Scientist: The target is bL21, a protein of the bacterial large ribosomal subunit. Its sequence is: MYAIIRDRGMQYRVEPGQVLTIDLISAEPGSQIELGEVLLVGDAEQVKVGSPLVEGAVVRAEVLGEQKGDKIVVFRYRNKTRYRRRTGHRQRYTKIRISEIVA

The starting minibinder is: QPSSYFVFTPAELREAILEAMRTDGPEFARFARRQYRRFRRSGGRDSALSAEDLLIMAFVEFLQARARRARAQQ

Computed backbone of the complex, before any changes:
Amino acid sequence: MYAIIRDRGMQYRVEPGQVLTIDLISAEPGSQIELGEVLLVGDAEQVKVGSPLVEGAVVRAEVLGEQKGDKIVVFRYRNKTRYRRRTGHRQRYTKIRISEIVA
Amino acid sequence: QPSSYFVFTPAELREAILEAMRTDGPEFARFARRQYRRFRRSGGRDSALSAEDLLIMAFVEFLQARARRARAQQ
Repeated sequence: MYAIIRDRGMQYRVEPGQVLTIDLISAEPGSQIELGEVLLVGDAEQVKVGSPLVEGAVVRAEVLGEQKGDKIVVFRYRNKTRYRRRTGHRQRYTKIRISEIVA
Repeated sequence: QPSSYFVFTPAELREAILEAMRTDGPEFARFARRQYRRFRRSGGRDSALSAEDLLIMAFVEFLQARARRARAQQ
């Protein structure tokens, strides 16, 4: 069984037991969360496609902790001077484990 | 009712995607390209996604866009 969810503008294909990385949330490691925007739920026998959501479906996950992304270089330009400033940046994410898909 | 859903077999879903590609190819392609760009921007963290997964995700958005357009024309 798998689902396609939407979380803050991003879509994810998920399965029970899968570990994935989402945009940062305010939640402690070990806490449980629900991902309620379920767009599709499928298995070997049938696929439910939401219009817009699959009613009654929810994805539950356990928060594993924070993860930083790959380092990127951010250029900033000051107005009129064209000054280039190189700044290192790492986007912050939350690592989660999918516990179940309720459909 | 906005919260309802459609039920397909896996074979029916595949055929529905193929039909969208045949009859609405340019529109469907926009959603497929969007999903591909999002997949690339993830930096490969979701590298387990197949091409079929991306097409299914694009098809979901395609259907939602068509439903919104139909309601707006009433």

Where do they meet?

Colleague: The binder's strand pairs with the target's backbone around Val47 to Ser51, while its third helix lies against target Ile4, Arg6, Gln11, Arg13, Leu39 and Leu40. All structures and outcomes here are model predictions, untested by experiment.

Scientist: Do binder mutations Phe6 to Tyr and Glu61 to Leu improve binding?

Colleague: No, a predicted regression. Tyr6 keeps the strand pairing, but on the third helix Leu61 loses Glu61's contact with target Gln11. That polar neighbourhood may suit leucine poorly.

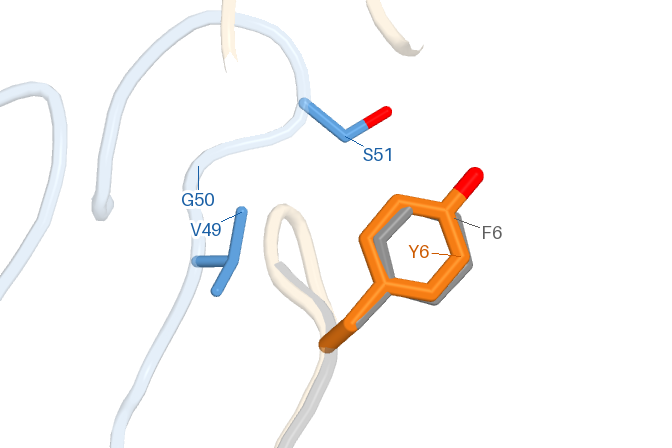
Phe6 to Tyr beside target Val49 and Ser51, with the old side chain gray, the new orange and target residues blue. Each close-up shows one of several predicted models, with close polar atoms joined by dashes; the description keeps to bonds found in a majority of the models.

Scientist: Summarise the effect of Val7 to Glu, Asp53 to Glu, Met57 to Asn and Glu61 to Trp.

Colleague: Greatly reduced predicted binding, with no reliable docked structure. The original residues touch target Gln46, Arg13, Ile4 and Gln11, but I cannot say which disruption matters.

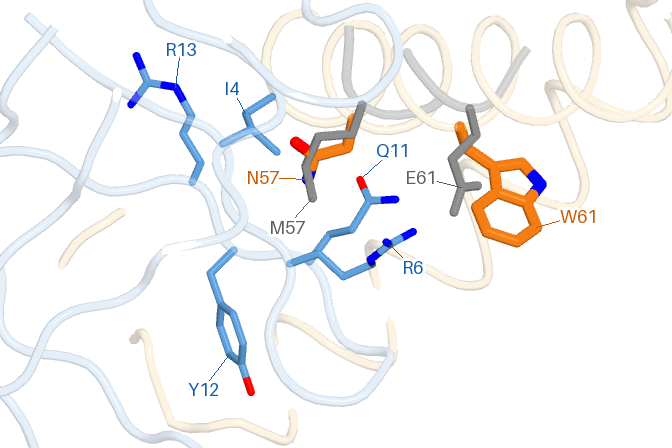
Met57 to Asn and Glu61 to Trp near target Ile4, Arg6 and Gln11.

Scientist: Are Leu13 to Phe and Gln35 to Ala bad news?

Colleague: No, neutral in the prediction. From the first helix, Phe13 reaches beyond target Val47 to Leu40 and Val49, while Ala35 gives up a marginal contact. Losses elsewhere, including a hydrogen bond to target Arg6, may offset the extra packing.

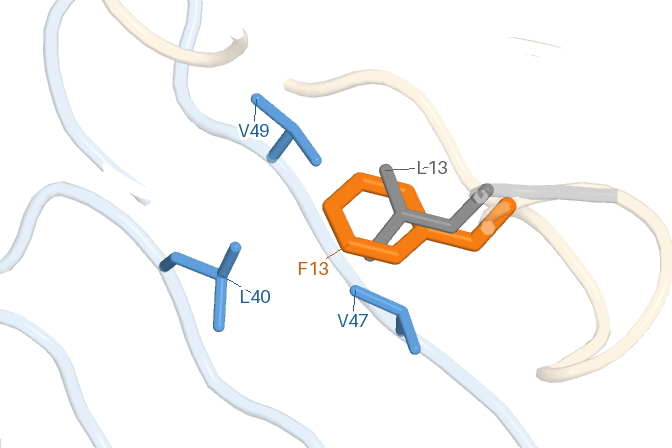
Leu13 to Phe beside target Leu40, Val47 and Val49.

Scientist: Are Pro2 to Phe and Met57 to Thr an improvement?

Colleague: No, a large predicted regression. Neither residue at position 2 holds the target. Thr57 keeps target Ile4 but loses Gln11, and nearby helix contacts disappear, suggesting threonine is too short here.

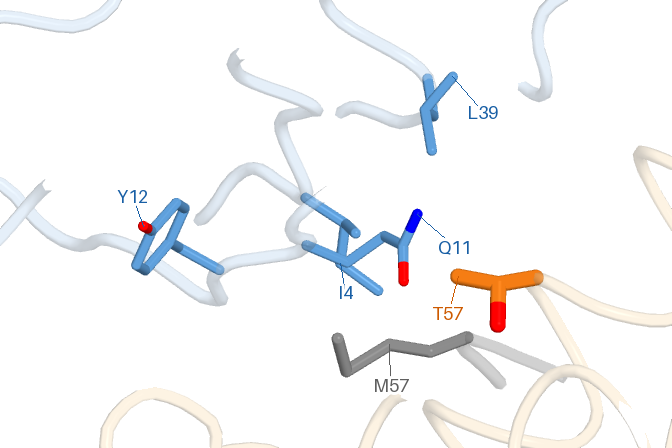
Met57 to Thr near target Ile4 and Gln11.

Scientist: What follows from Phe8 to Leu, Leu13 to Ile and Gln64 to Leu?

Colleague: Essentially unaltered predicted binding. Leu8 keeps its backbone bond to target Val47 but leaves Val49, and Ile13 still touches Val47. Leu64 trades hydrogen bonds to target Arg6 and Pro52 for packing alone.

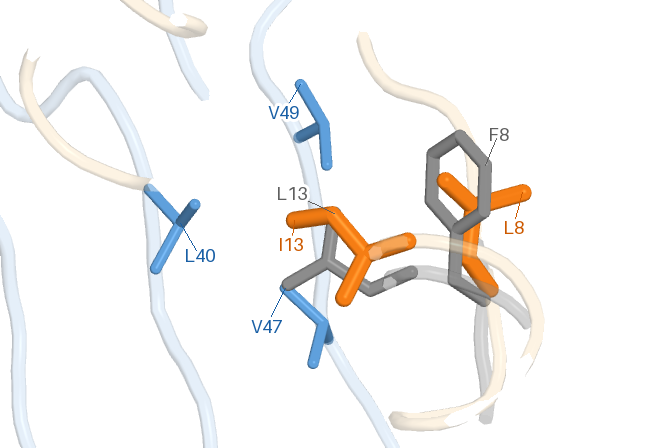
Phe8 to Leu and Leu13 to Ile near target Val47 and Val49.

Scientist: Do Tyr5 to Phe, Val7 to Arg and Glu61 to Gln hurt?

Colleague: No, the prediction barely moves. Phe5 still rests on target Lys48 and Val54, so the hydroxyl seems dispensable. Arg7 and Gln61 hydrogen-bond to target Gln46 and Gln11 respectively, though Arg7 sits near the like-charged Lys48.

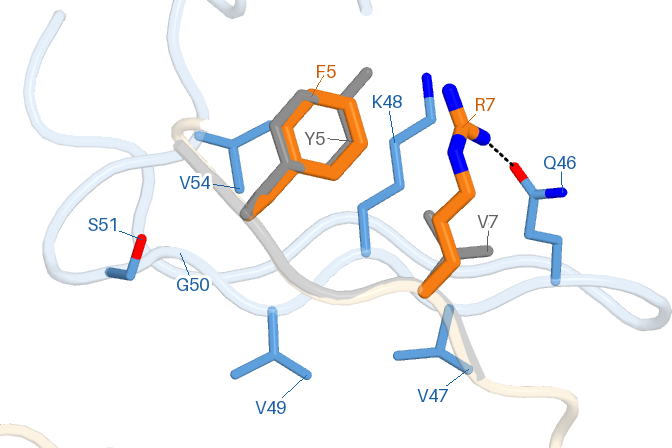
Tyr5 to Phe and Val7 to Arg beside target Gln46, Lys48 and Val54.

Scientist: Is there a gain from Ser3 to Pro, Phe8 to Leu and Gln35 to His?

Colleague: No, predicted binding is neither better nor worse. Pro3 forfeits a hydrogen bond to target Glu55, and Leu8 again leaves Val49. His35, on the second helix, settles against target Gln11 as Glu61 lets go.

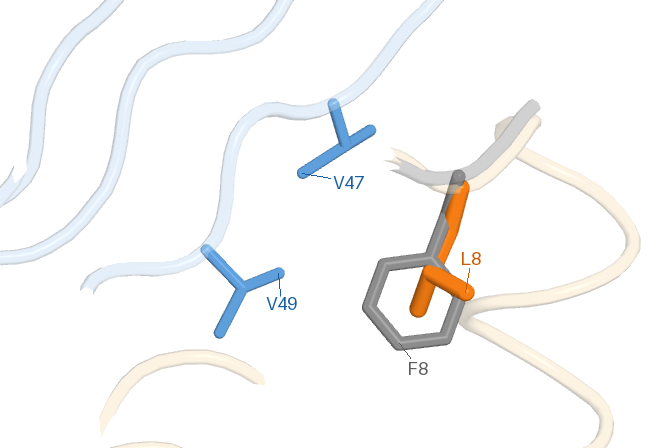
Phe8 to Leu beside target Val47 and Val49.

Scientist: Sum up Phe6 to Thr with Phe8 to Leu.

Colleague: Enhanced predicted binding, making this the current lead. Both keep their backbone bonds. Thr6 loses packing on target Ser51, while Leu8 this time retains Val49. Threonine favors strands, which may help, but its contribution is not isolated.

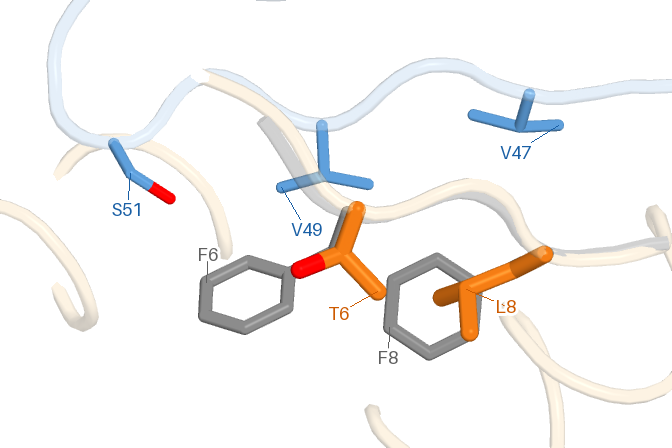
Phe6 to Thr and Phe8 to Leu along target Val47, Val49 and Ser51.

Scientist: Are Pro10 to Asp, Leu13 to Ile, Arg45 to Tyr and Asp53 to Pro bad news?

Colleague: Yes, predicted binding suffers badly, and no dependable complex emerges. Asp10 would put negative charge where proline touches target Ala44 and Glu45. Pro53 removes the salt bridge to target Arg13 and could distort the helix. Ile13 is tolerated in an earlier variant, so it is a weaker suspect.

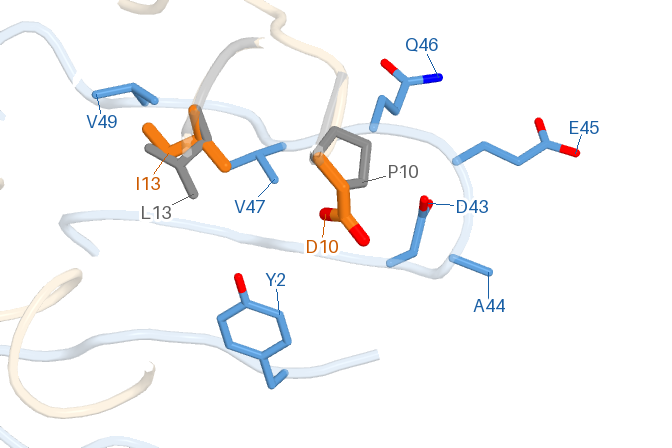
Pro10 to Asp and Leu13 to Ile near target Ala44, Glu45 and Val47.

Scientist: Do Leu8 to Phe, Leu13 to Ala and Arg45 to Lys improve matters?

Colleague: No, a large predicted regression. Phe8 keeps the strand contacts and Ala13 still reaches target Val47, though with less hydrophobic bulk. In the binder's loop, Lys45 loses arginine's packing on target Thr21 and Tyr93, so positive charge alone seems insufficient.

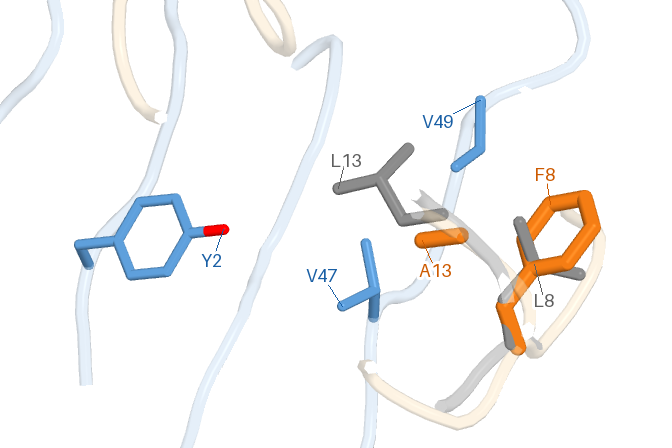
Leu8 to Phe and Leu13 to Ala near target Val47 and Val49.

Scientist: What is the consequence of Arg38 to Leu, Asp46 to Gln, Met57 to Phe and Val60 to Asn?

Colleague: Enhanced predicted binding, so all four enter the current lead. Leu38 stays on target Met10, and Gln46 shifts its hydrogen bond from target Thr21 to the Gln11 backbone. Phe57 adds target Arg13 to its packing on Ile4, Gln11 and Tyr12. Asn60 trades target Leu40 for a hydrogen bond to Gln11. Fuller engagement around Gln11 may explain the gain.

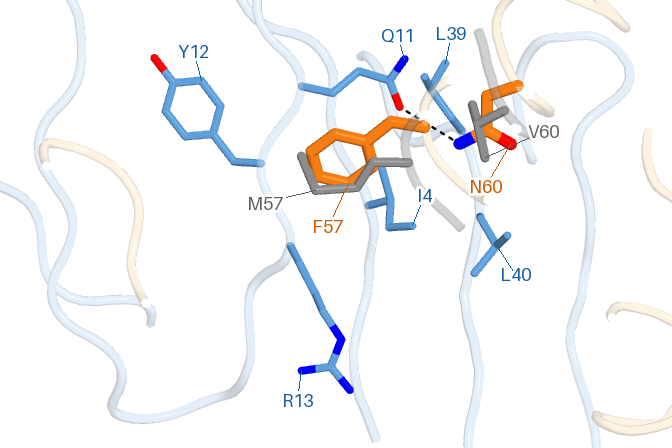
Met57 to Phe and Val60 to Asn near target Ile4, Gln11, Arg13 and Leu39.

Scientist: Does binding suffer with Tyr5 to Phe, Val7 to Tyr and Phe57 to Gln?

Colleague: Yes, severely in the prediction, which finds no convincing placement. Phe5 is tolerated earlier, pointing toward bulky Tyr7 beside target Gln46, or polar Gln57 replacing the ring on target Ile4.

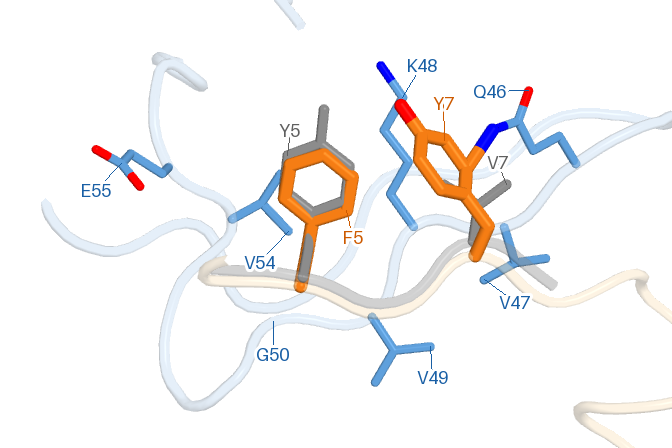
Tyr5 to Phe and Val7 to Tyr near target Gln46, Lys48 and Val54.

Scientist: Are Ser4 to Gly and Glu61 to Val an improvement?

Colleague: No, a large predicted regression. Just before the strand, flexible Gly4 loses serine's hydrogen bonds to target Ser51 and Glu55. Val61 cannot keep the lead's salt bridge to target Arg6 or its hydrogen bond to Gln11. Either loss could matter.

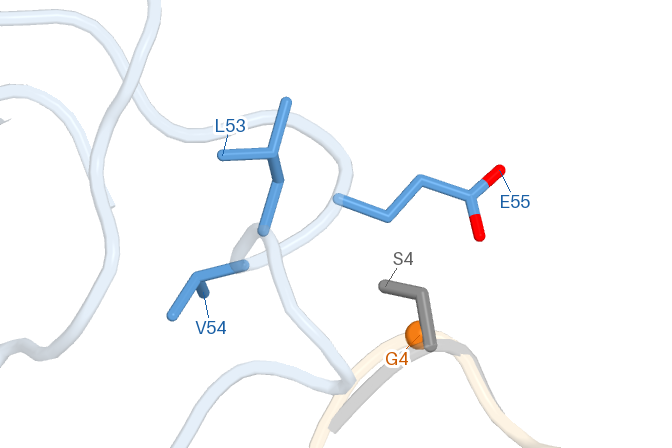
Ser4 to Gly near target Leu53, Val54 and Glu55.

Scientist: Summarise Ser47 to Gly, Gln64 to Glu and Ala67 to Ile.

Colleague: Enhanced predicted binding, and this variant becomes the current lead. Glu64 turns a hydrogen bond with target Arg6 into a salt bridge, taking over from Glu61. Further along the helix, Ile67 reaches target Ser51, which alanine does not. Position 47 stays clear of the target, though neighbouring Arg45 gains a hydrogen bond to target Tyr93. The credit cannot be divided.

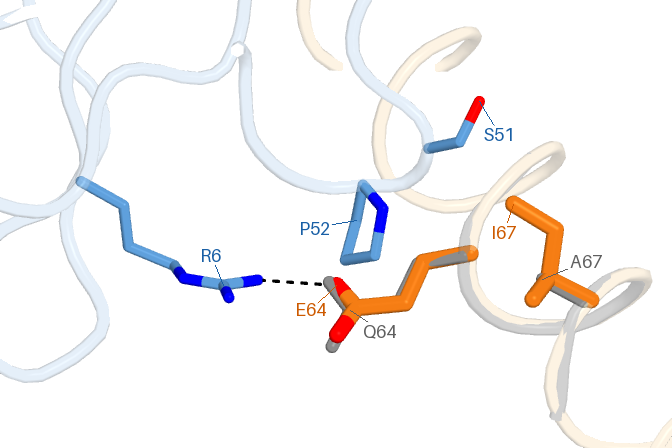
Gln64 to Glu and Ala67 to Ile beside target Arg6, Ser51 and Pro52.

Scientist: Are Arg45 to Tyr, Leu63 to Tyr and Ile67 to Glu bad news?

Colleague: Yes, predicted binding falls sharply. Tyr45 loses target Thr21 and Tyr93, Glu67 loses Ser51, and Tyr63 lacks even leucine's glancing contact. Gln46 also releases target Met10 and Gln11, suggesting the loop shifts.

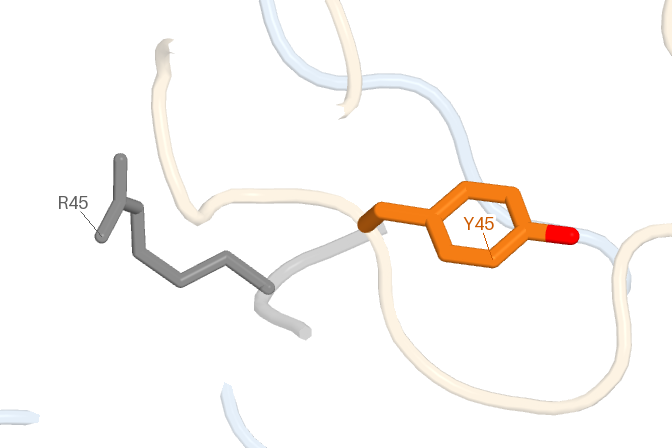
Arg45 to Tyr, with the old binder overlaid on the new pose and no target residue near enough to draw.

Scientist: Do Thr6 to Phe, Phe57 to Met and Asn60 to Leu improve binding?

Colleague: No, the prediction is about level. Phe6 adds packing on target Val49 and Ser51, and Met57 matches phenylalanine's contacts. Leu60 exchanges the Gln11 hydrogen bond for packing on target Ile4 and Leu40, so either chemistry seems workable there.

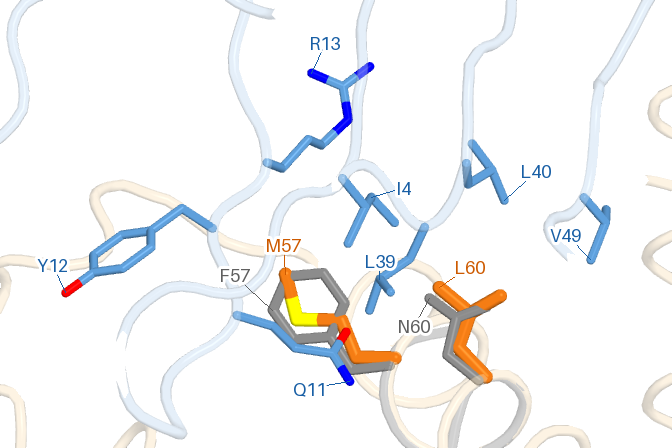
Phe57 to Met and Asn60 to Leu near target Ile4, Gln11, Leu39 and Leu40.

Scientist: What follows from Leu13 to Gly and Asp53 to Glu?

Colleague: Greatly reduced predicted binding, without a trustworthy bound structure. Gly13 removes the side chain on target Val47 and may loosen the first helix. Glu53 keeps the charge, but its extra length might misplace the salt bridge to target Arg13.

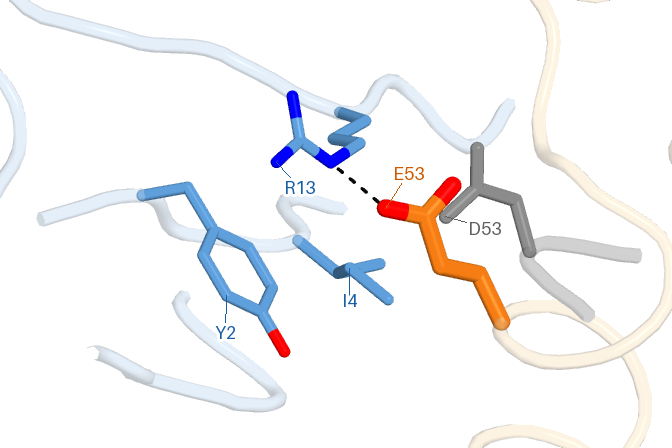
Asp53 to Glu near target Ile4 and Arg13.

Scientist: Which design is best overall?

Colleague: The current lead, with Thr6, Leu8, Leu38, Gln46, Gly47, Phe57, Asn60, Glu64 and Ile67. It is predicted to bind far better than the start, with a confidently modelled interface. Its sequence is: QPSSYTVLTPAELREAILEAMRTDGPEFARFARRQYRLFRRSGGRQGALSAEDLLIFAFNEFLEARIRRARAQQ

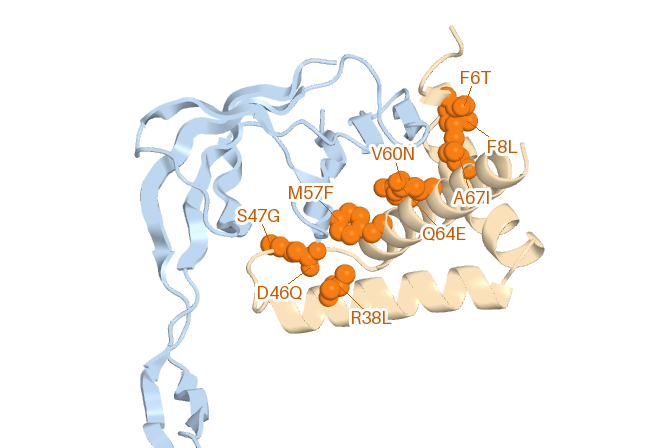
The final complex, with the target pale blue, the binder pale orange and side chains that differ from the start as orange spheres.

Scientist: So what does this target want from a binder?

Colleague: The predictions favor backbone pairing through binder Ser4, Thr6 and Leu8, with a sizeable hydrophobic residue at 13 against target Val47. On the third helix, they favor Phe or Met at 57 over target Ile4, Asp53 facing target Arg13, an acid within reach of target Arg6, and Ile67 against target Ser51. Position 60 accepts Asn or a hydrophobic side chain, while the loop does best with Arg45 against target Thr21 and Tyr93.

They disfavor smaller polar residues at 57, Ala or Gly at 13, Gly at 4, hydrophobic residues at 61, and replacing Arg45 or Asp53. Every variant combines mutations, so these preferences remain inferences.